Interviewer: What is the target?

Designer: A PepSY domain-containing protein from unclassified Caldilineaceae, possibly just one domain of it.

Interviewer: The target sequence is: MDGLQAVVTAKKQALKYFSDEGIRRLGLEELRYDENKNRWHVTLNFDLYLEDMDIFEAQPRKTKNIIVNDENGELVAIEDGTLK

The starting antibody Fv is: VH: DVQLQESGPSLVKPSQTLSLTCSVTGDSVTRGAWSWIRKFPGNRLEYMGFVTKKGNSFYNPSLKSRISITRDTSKNQYYLDLNSVTTEDTATYYCANGLLYYWGQGTLVTVSA VL: DIVLTQSPATLSVTPGNSVSLSCRASQSVDMILHWYQQKSHESPRLLIKYAFIRESGIPSRFSGSGSGTDFTLSINSVETEDFGMYFCQQVSENGVTFGGGTKLEIK

Co-folded model of the target and the binder:
């Protein structure tokens, strides 16, 4: 897959994983390819609805690293994106 | 499982305050956000507002001068008050969780002289 | 406000046939669009979250697609219990709005 496809795939995986918590303002922070393992590392940032209800305007954003397989787009891992 | 149930009067006179209660079971009202939605005759849905996990309220701007959404944590309930109603406020009123994934059964409120 | 326009307003179908319901947004809502079913005398029932995620307990004949401004709810092989109203709903910084609905009725 190319980088655009990897970003779309990662966004869909994040939506699936966090749909019960509610995602808003889903954005791309960083995109990196791991040639050794043939994996895309897509760093996304977003708001979680339930965690941030009281501070909509100053909500702390979540940052997650979504790791997807290059060949089939399957989710490999979701990691804390603040600890690279 | 979270369950929501609306209660209150089915008939309100114009210029009065429409007051509804939503009873929440299966979760604490303090652990989430809670919404009010209404459906007019003709199947038009309108989001009215919500009360947050911390007890702050946010309202649809079209209603902001007339609406109040509050809660009572000891009763595990939250409330809708709509002031100065007219016949155009006749609708089925629903409570729902903040994400709108779970809805109450709805209660029809008719505003008539 | 973001206006959601659903079409057609009424869709008549013979059970066993497949249908597609349209929801168009006045501006991009990305993938943050949900679909609900409401039968007579019932509350709205969540079918699809985030354009494509089927809610638990929803039959696989229901599916959703689209992003940005154009969204589709598909029902393969409509069953008699599927008749009723269908609404799309968005959440954005501008608030929460619903589409005007599509009535699915027996032909």
């Amino acid at each position: 897959m190319d980088g655009l496809q990897a970003v779309v795939t990662a966004k869909k995986q994040a939506l699936k994983y966090f749909s019960d918590e509610g995602i808003r303002r889903l954005g791309l922070e960083e995109l990196r390819y791991d040639e050794n393992k043939n994996r895309w590392h897509v760093t996304l940032n977003f708001d979680l609805y339930l965690e941030d209800m009281d501070i909509f305007e100053a909500q702390p954003r979540k940052t997650k690293n979504i790791i997807v397989n290059d060949e089939n787009g399957e989710l490999v891992a979701i990691e804390d994106g603040t600890l690279k | 499982d979270v369950q929501l149930q609306e209660s209150g009067p089915s008939l309100v006179k114009p210029s009065q305050t429409l007051s509804l209660t939503c009873s929440v079971t299966g979760d604490s009202v303090t652990r989430g956000a809670w919404s009010w939605i209404r459906k007019f005759p003709g199947n038009r849905l309108e989001y009215m507002g919500f009360v947050t996990k911390k007890g702050n309220s946010f309202y649809n701007p079209s209603l902001k001068s007339r609406i109040s959404i509050t809660r009572d944590t000891s009763k595990n309930q939250y409330y809708l008050d709509l002031n100065s109603v007219t016949t155009e406020d006749t609708a089925t009123y629903y409570c729902a969780n903040g994400l709108l994934y779970y809805w109450g059964q709805g209660t029809l409120v008719t505003v008539s002289a | 406000d973001i206006v959601l326009t659903q079409s057609p307003a009424t869709l008549s179908v013979t059970p066993g046939n497949s249908v597609s319901l349209s929801c168009r947004a006045s501006q991009s809502v990305d993938m943050i669009l949900h679909w609900y079913q409401q039968k007579s005398h019932e509350s709205p029932r969540l079918l699809i979250k985030y354009a494509f995620i089927r809610e638990s307990g929803i039959p696989s004949r229901f599916s959703g697609s689209g992003s940005g401004t154009d969204f589709t709810l598909s029902i393969n092989s409509v069953e008699t219990e599927d008749f009723g109203m269908y609404f799309c709903q968005q959440v954005s910084e501008n608030g929460v709005t619903f589409g005007g609905g599509t009535k699915l009725e027996i032909k």

Where is the site?

Designer: It spans a helical stretch from Val8 to Glu21, a loop from Gly22 to Leu26, and a helical patch from Tyr49 to Asp54. Numbering is sequential along each chain; antibody residues carry VH or VL, and the rest are the target's. All structures and binding outcomes here are model predictions, not measurements.

Interviewer: VL Phe52, in CDR-L2, rests against Lys12, Leu15 and Lys16. What is the expected affinity change for VL F52I?

Designer: A large decrease, with no reliable pose. A flat ring probably covers the leucine and lysine stems better than branched isoleucine does.

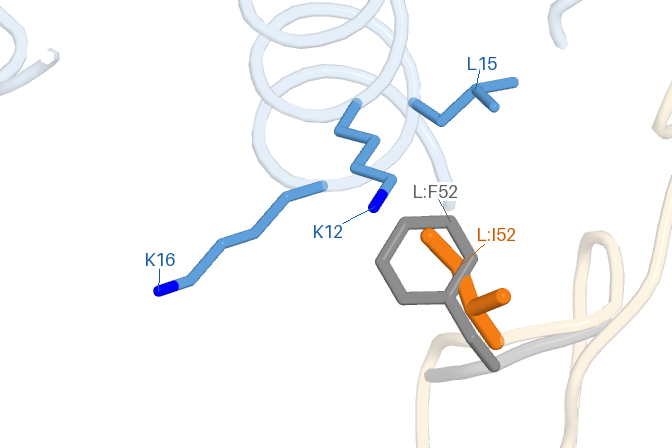
VL F52I near Lys12, Leu15 and Lys16, with the old side chain gray, the new one orange and target residues blue. The close-ups each come from a single predicted structure, whose polar contacts are dashed; the text counts only contacts that most of the models share.

Interviewer: VH Lys54 touches Asp54, and VH Leu99, in CDR-H3, touches Gly22 and Tyr49. True or false: VH K54N+L99N changes binding very little.

Designer: False; predicted binding deteriorates sharply, and the placement becomes uncertain. Losing either the positive charge or the hydrophobic packing could be responsible.

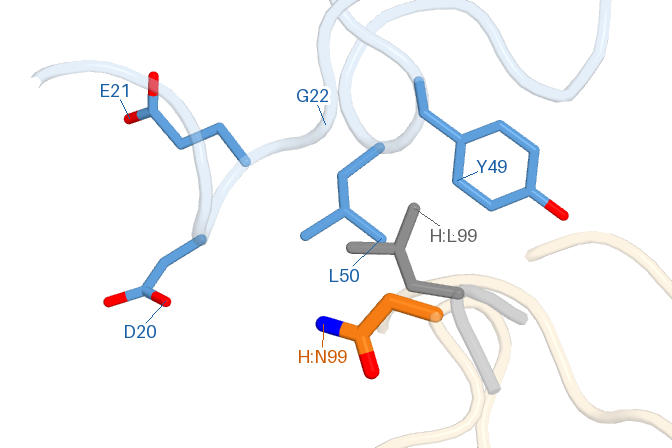
VH L99N, laid onto the earlier design's pose, near Gly22 and Tyr49.

Interviewer: VH Gly32 has no steady contact, and VL Val91 grazes Arg24. Would VH G32N + VL V91S compromise the hold?

Designer: Unlikely; the modelled hold tightens, making this the running best. VH Asn32 brushes Leu50, VL Ser91 brushes Arg24 and Tyr49, and VL Lys49 loses its hydrogen bond to Ser19. These contacts don't explain the gain.

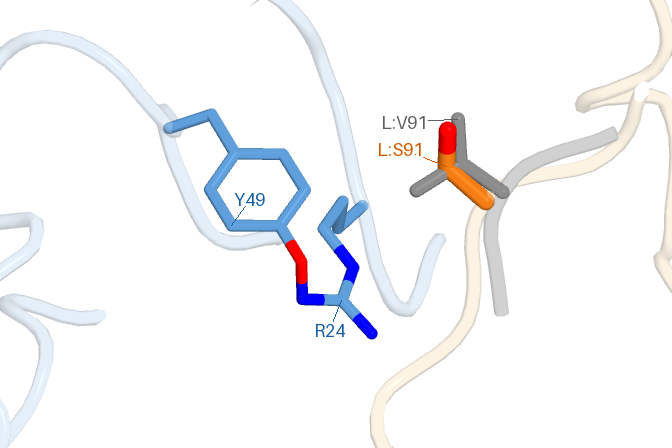
VL V91S near Arg24 and Tyr49.

Interviewer: VL Tyr50 lies against Leu15, Ser19 and Gly22 and hydrogen-bonds to the Ile23 backbone. In what direction, if any, would VL Y50W move binding?

Designer: Steeply downward, the prediction says, with no dependable pose. Tryptophan lacks the hydroxyl and may be too bulky where helix meets loop.

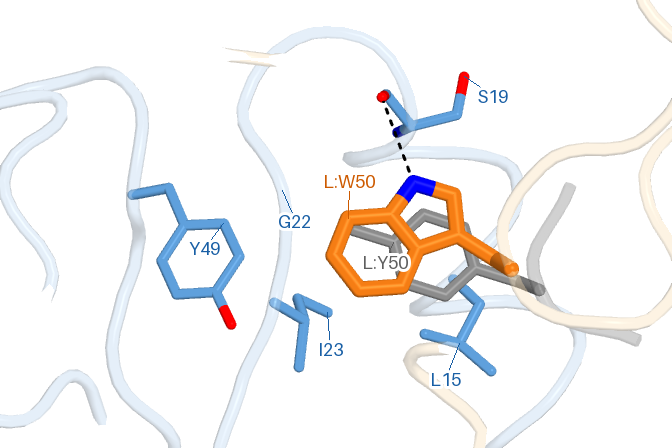
VL Y50W near Leu15, Ser19, Gly22 and Ile23.

Interviewer: VH Phe50 sits against Met53. What is the expected affinity change for VH F50R?

Designer: None to speak of, so it isn't kept. Arginine packs against and hydrogen-bonds to Tyr49, but approaches the like-charged Arg24, while VH Thr52 loses Met53. Gains and losses may cancel.

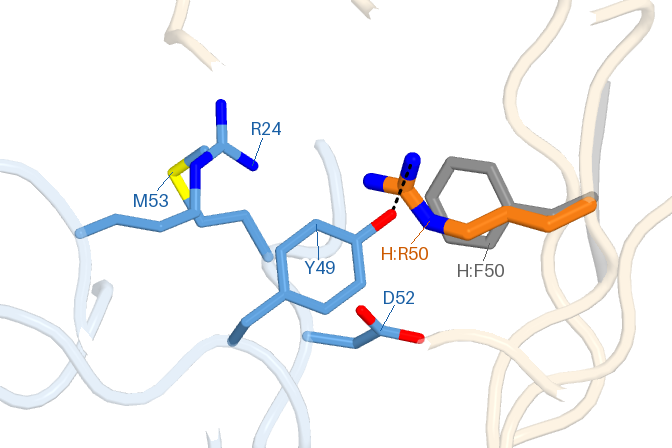
VH F50R near Arg24, Tyr49 and Met53.

Interviewer: In CDR-L3, VL Ser92 and VL Asn94 only skim Arg24. True or false: VL S92L+N94D changes binding very little.

Designer: True, as computed, and the running best stands. VL Leu92 makes a backbone-to-backbone hydrogen bond with Arg25, and VL Asp94 a salt bridge with Arg24. Such bonds may barely repay the cost of displacing water.

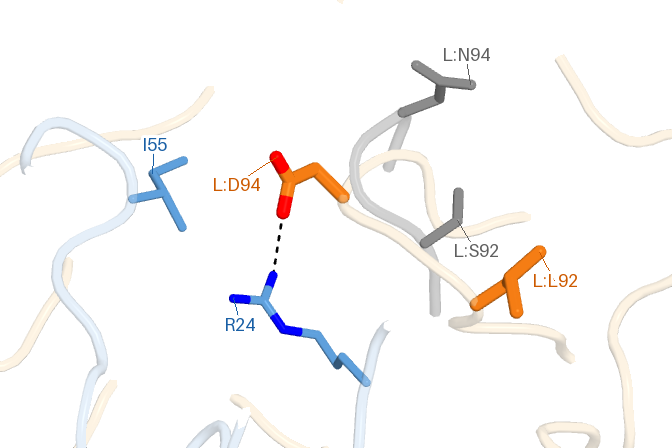
VL S92L+N94D near Arg24 and Ile55.

Interviewer: VL Glu93 lightly touches Arg24 and Arg25. Would VL E93D compromise the hold?

Designer: Unlikely; it is predicted to tighten, and this mutant becomes the running best. Aspartate touches both arginines just as lightly, so the contacts give no explanation. Perhaps the shorter acid favors a suitable loop shape.

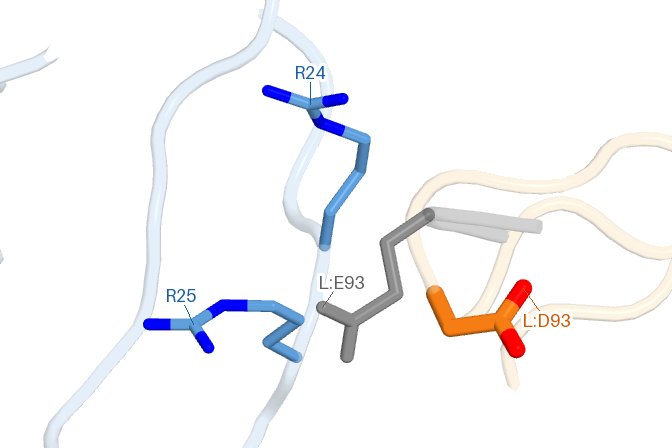
VL E93D near Arg24 and Arg25.

Interviewer: VL Ser92 now makes a backbone hydrogen bond with Arg25, and VL Asn94 hydrogen-bonds to Arg24. Which way, if any, would VL S92D+N94L move binding?

Designer: Upward in the model, so both changes carry forward. VL Asp92 hydrogen-bonds to the Arg25 backbone, and VL Leu94 packs against Arg24, which VL Ile32 releases. An acid may suit this positive loop while leucine covers an arginine stem, but neither can claim the credit alone.

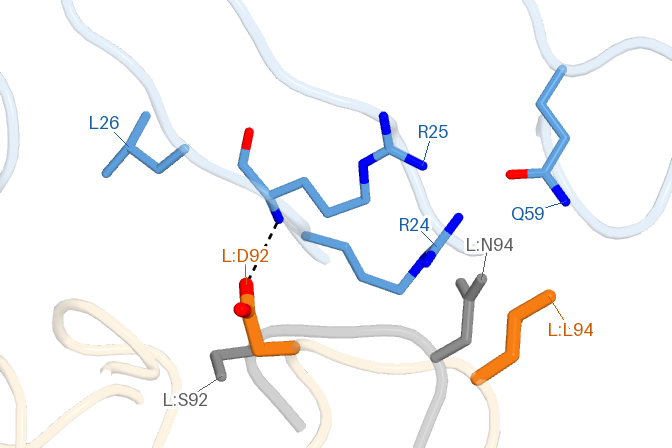
VL S92D+N94L near Arg24, Arg25 and Leu26.

Interviewer: VH Lys54 touches Asp54, while VL Val29 has no steady contact. What is the expected affinity change for VH K54S + VL V29I?

Designer: A large decrease, without a trustworthy pose. Removing that lysine again accompanies a loss, although the larger isoleucine could also disturb CDR-L1.

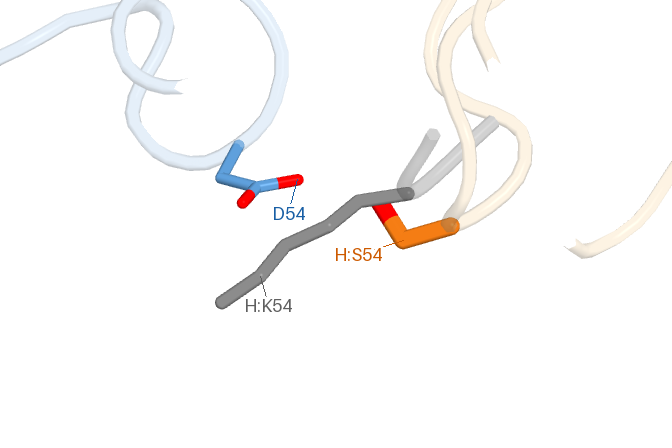
VH K54S, laid onto the earlier design's pose, near Asp54.

Interviewer: VH Leu99 now contacts Asp20, Glu21, Gly22 and Tyr49, and VL Ser91 grazes Arg24. True or false: VH L99M + VL S91R changes binding very little.

Designer: False; modelled binding deteriorates badly. The pose shifts, both new residues settle against Tyr49, and VL contacts with Ile23, Arg24 and Arg25 are lost. VH Lys54 gains a salt bridge with Glu57. Crowding around Tyr49 may displace the antibody.

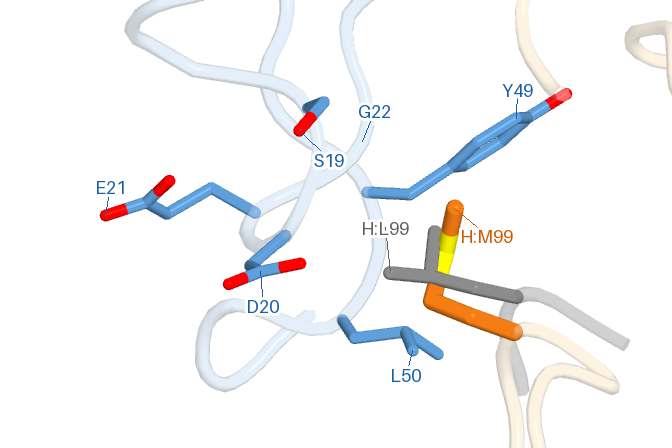
VH L99M near Asp20, Glu21, Gly22 and Tyr49.

Interviewer: VL Asp30 forms a salt bridge with Lys11 and touches Leu26; VL Leu94 rests on Arg24. Would VL D30G+L94I compromise the hold?

Designer: Yes, the prediction is a weaker hold. Glycine makes no steady contact, and isoleucine lies against Met53 instead. Losing either the salt bridge or the Arg24 packing could explain it.

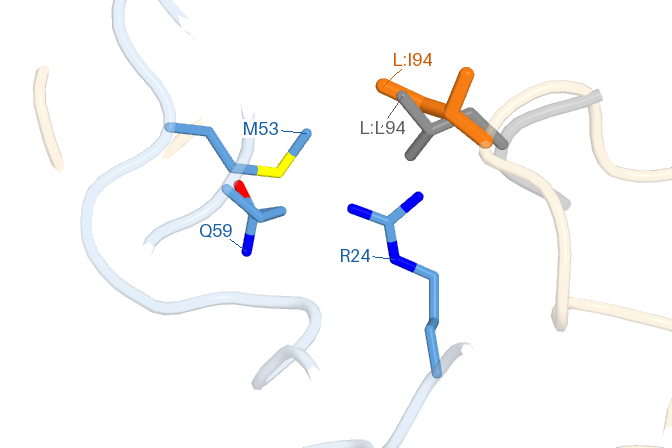
VL L94I near Arg24 and Met53.

Interviewer: VH Lys54 touches Asp54, and VL Tyr50 pairs its packing with the Ile23 backbone bond. Which way, if any, would VH K54R + VL Y50F move binding?

Designer: Far downward, as modelled. Arginine forms a salt bridge with Glu57, while phenylalanine keeps the ring contacts but loses the hydrogen bond. I suspect the missing hydroxyl, though the arginine is not ruled out.

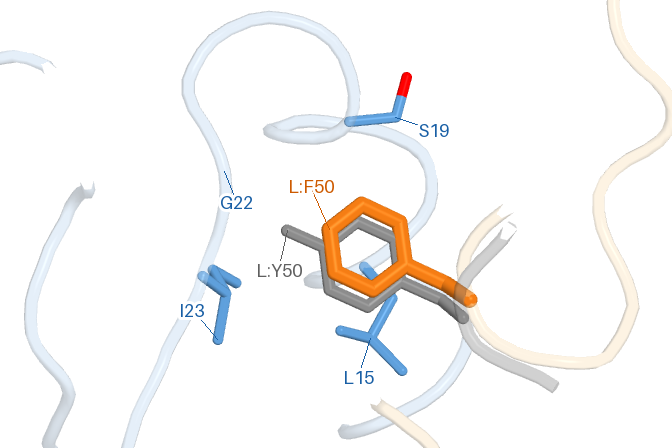
VL Y50F near Leu15, Ser19, Gly22 and Ile23.

Interviewer: VL Val96 has no steady contact. What is the expected affinity change for VL V96H?

Designer: Essentially none, so valine stays. Histidine reaches Tyr49 while VH Leu99 loses Glu21, possibly an even trade.

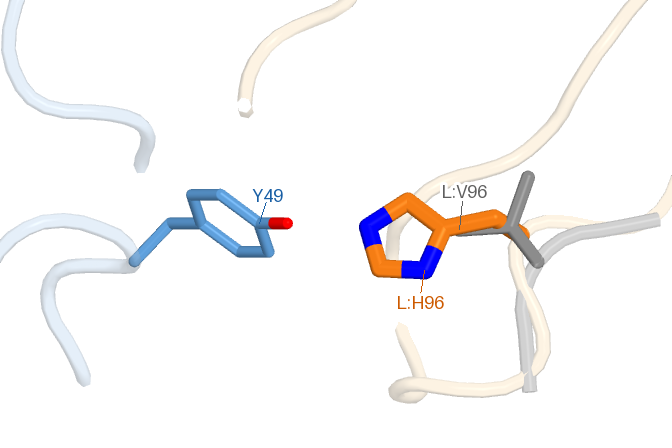
VL V96H near Tyr49.

Interviewer: VH Ser57, in CDR-H2, makes no lasting contact. True or false: VH S57A changes binding very little.

Designer: True, by prediction, and it isn't adopted. Alanine also stays clear of the target, which probably explains the indifference.

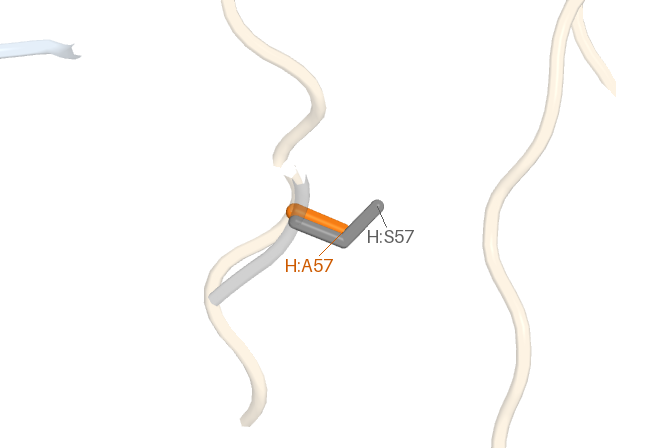
VH S57A, with no target residue close enough to draw.

Interviewer: VH Tyr101 hydrogen-bonds to the Ser19 backbone, and VL Asp30 meets Lys11 and Leu26. Would VH Y101I + VL D30W compromise the hold?

Designer: Yes, severely, in the model. Isoleucine loses steady contact. Tryptophan covers Lys11, Leu15 and Leu26, but the salt bridge goes, and its VL neighbors lose Lys11 and Ile23. The added bulk apparently cannot make up for the lost polar bonds and packing.

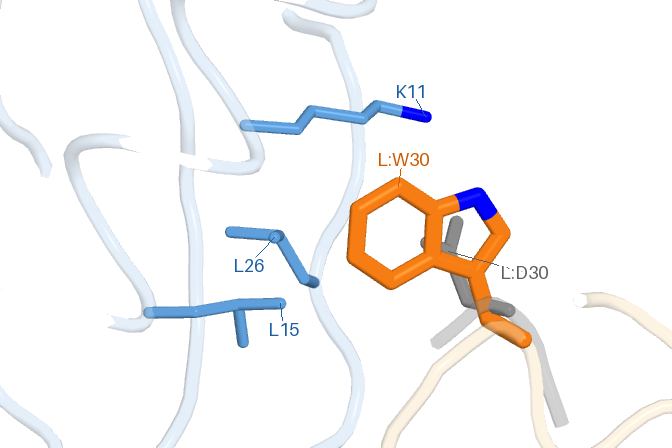
VL D30W near Lys11, Leu15 and Leu26.

Interviewer: VL Met31 lies along Lys11, Lys12 and Leu15, and VL Tyr50 bridges helix and loop. Which way, if any, would VL M31N+Y50V move binding?

Designer: Sharply downward in the prediction, with no convincing pose. Both changes probably strip cover from Leu15, and valine cannot supply the hydroxyl's bond to Ile23.

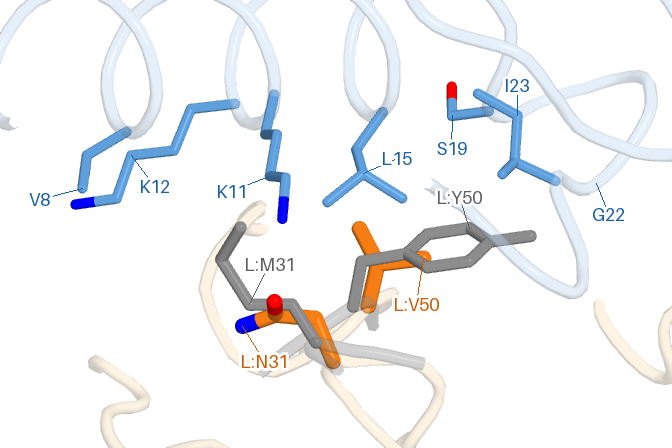
VL M31N+Y50V near Lys11, Lys12, Leu15, Ser19 and Ile23.

Interviewer: VH Lys53 brushes Leu50, and VL Phe52 now rests on Lys12 and Lys16. What is the expected affinity change for VH K53R + VL F52Y?

Designer: A decrease. Arginine packs against Leu50 and Asp54 and forms a salt bridge with the latter, but tyrosine keeps only Lys12, and VL Lys49 leaves Ser19. Weaker helix packing may outweigh the additions.

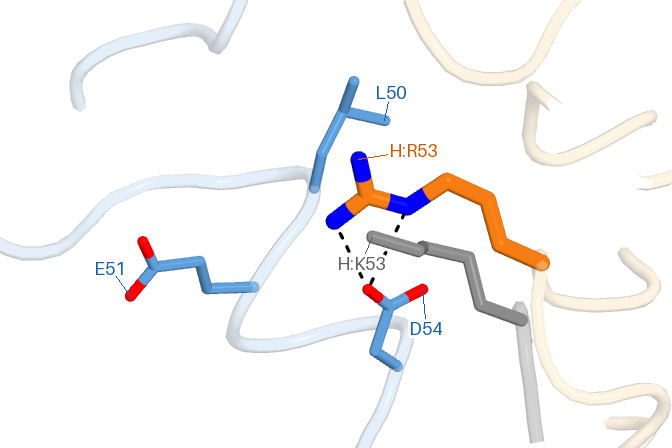
VH K53R near Leu50 and Asp54.

Interviewer: VL Ile53 contacts Leu15 and Lys16, and VL Leu94 contacts Arg24. True or false: VL I53G+L94F changes binding very little.

Designer: False; computed binding falls greatly. Glycine loses the helix, phenylalanine turns to Met53, and VL Met31 loses Lys12. Uncovering Leu15 or Arg24 could each contribute.

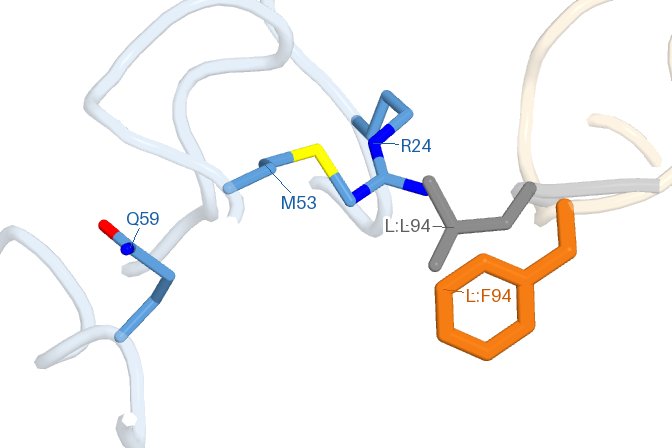
VL L94F near Arg24 and Met53.

Interviewer: Which design is best overall?

Designer: The one carrying VH G32N + VL V91S+S92D+E93D+N94L. It is predicted to bind far better than the start, with a confidently modelled interface.

Its sequence is: VH: DVQLQESGPSLVKPSQTLSLTCSVTGDSVTRNAWSWIRKFPGNRLEYMGFVTKKGNSFYNPSLKSRISITRDTSKNQYYLDLNSVTTEDTATYYCANGLLYYWGQGTLVTVSA VL: DIVLTQSPATLSVTPGNSVSLSCRASQSVDMILHWYQQKSHESPRLLIKYAFIRESGIPSRFSGSGSGTDFTLSINSVETEDFGMYFCQQSDDLGVTFGGGTKLEIK

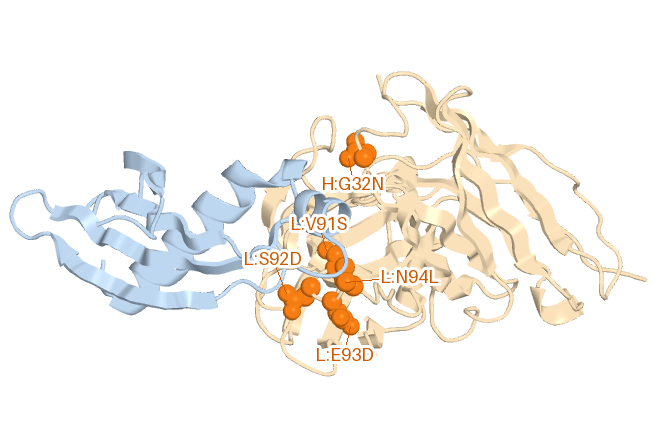
The final complex, target pale blue and antibody pale orange, with side chains that differ from the start as orange spheres.

Interviewer: What does this target want from a binder?

Designer: The predictions favor hydrophobic cover from VL Met31, Phe52 and Ile53 over Leu15 and the neighboring lysine stems, with VL Asp30 paired to Lys11. They favor tyrosines at VL 50 and VH 101, bonding to the Ile23 and Ser19 backbones, along with VH Leu99 against Gly22 and Tyr49 and VH Lys54 beside Asp54. Facing Arg24 and Arg25, they favor VL Ser91, Asp92, Asp93 and Leu94.

Only VL positions 50, 52 and 93 have individual support; the other preferences rest on combined changes. VH 50, VH 57 and VL 96 appear tolerant. The predictions argue against replacing VL Tyr50 or Phe52, thinning the helix packing, or giving up established contacts for extra bulk or a new salt bridge.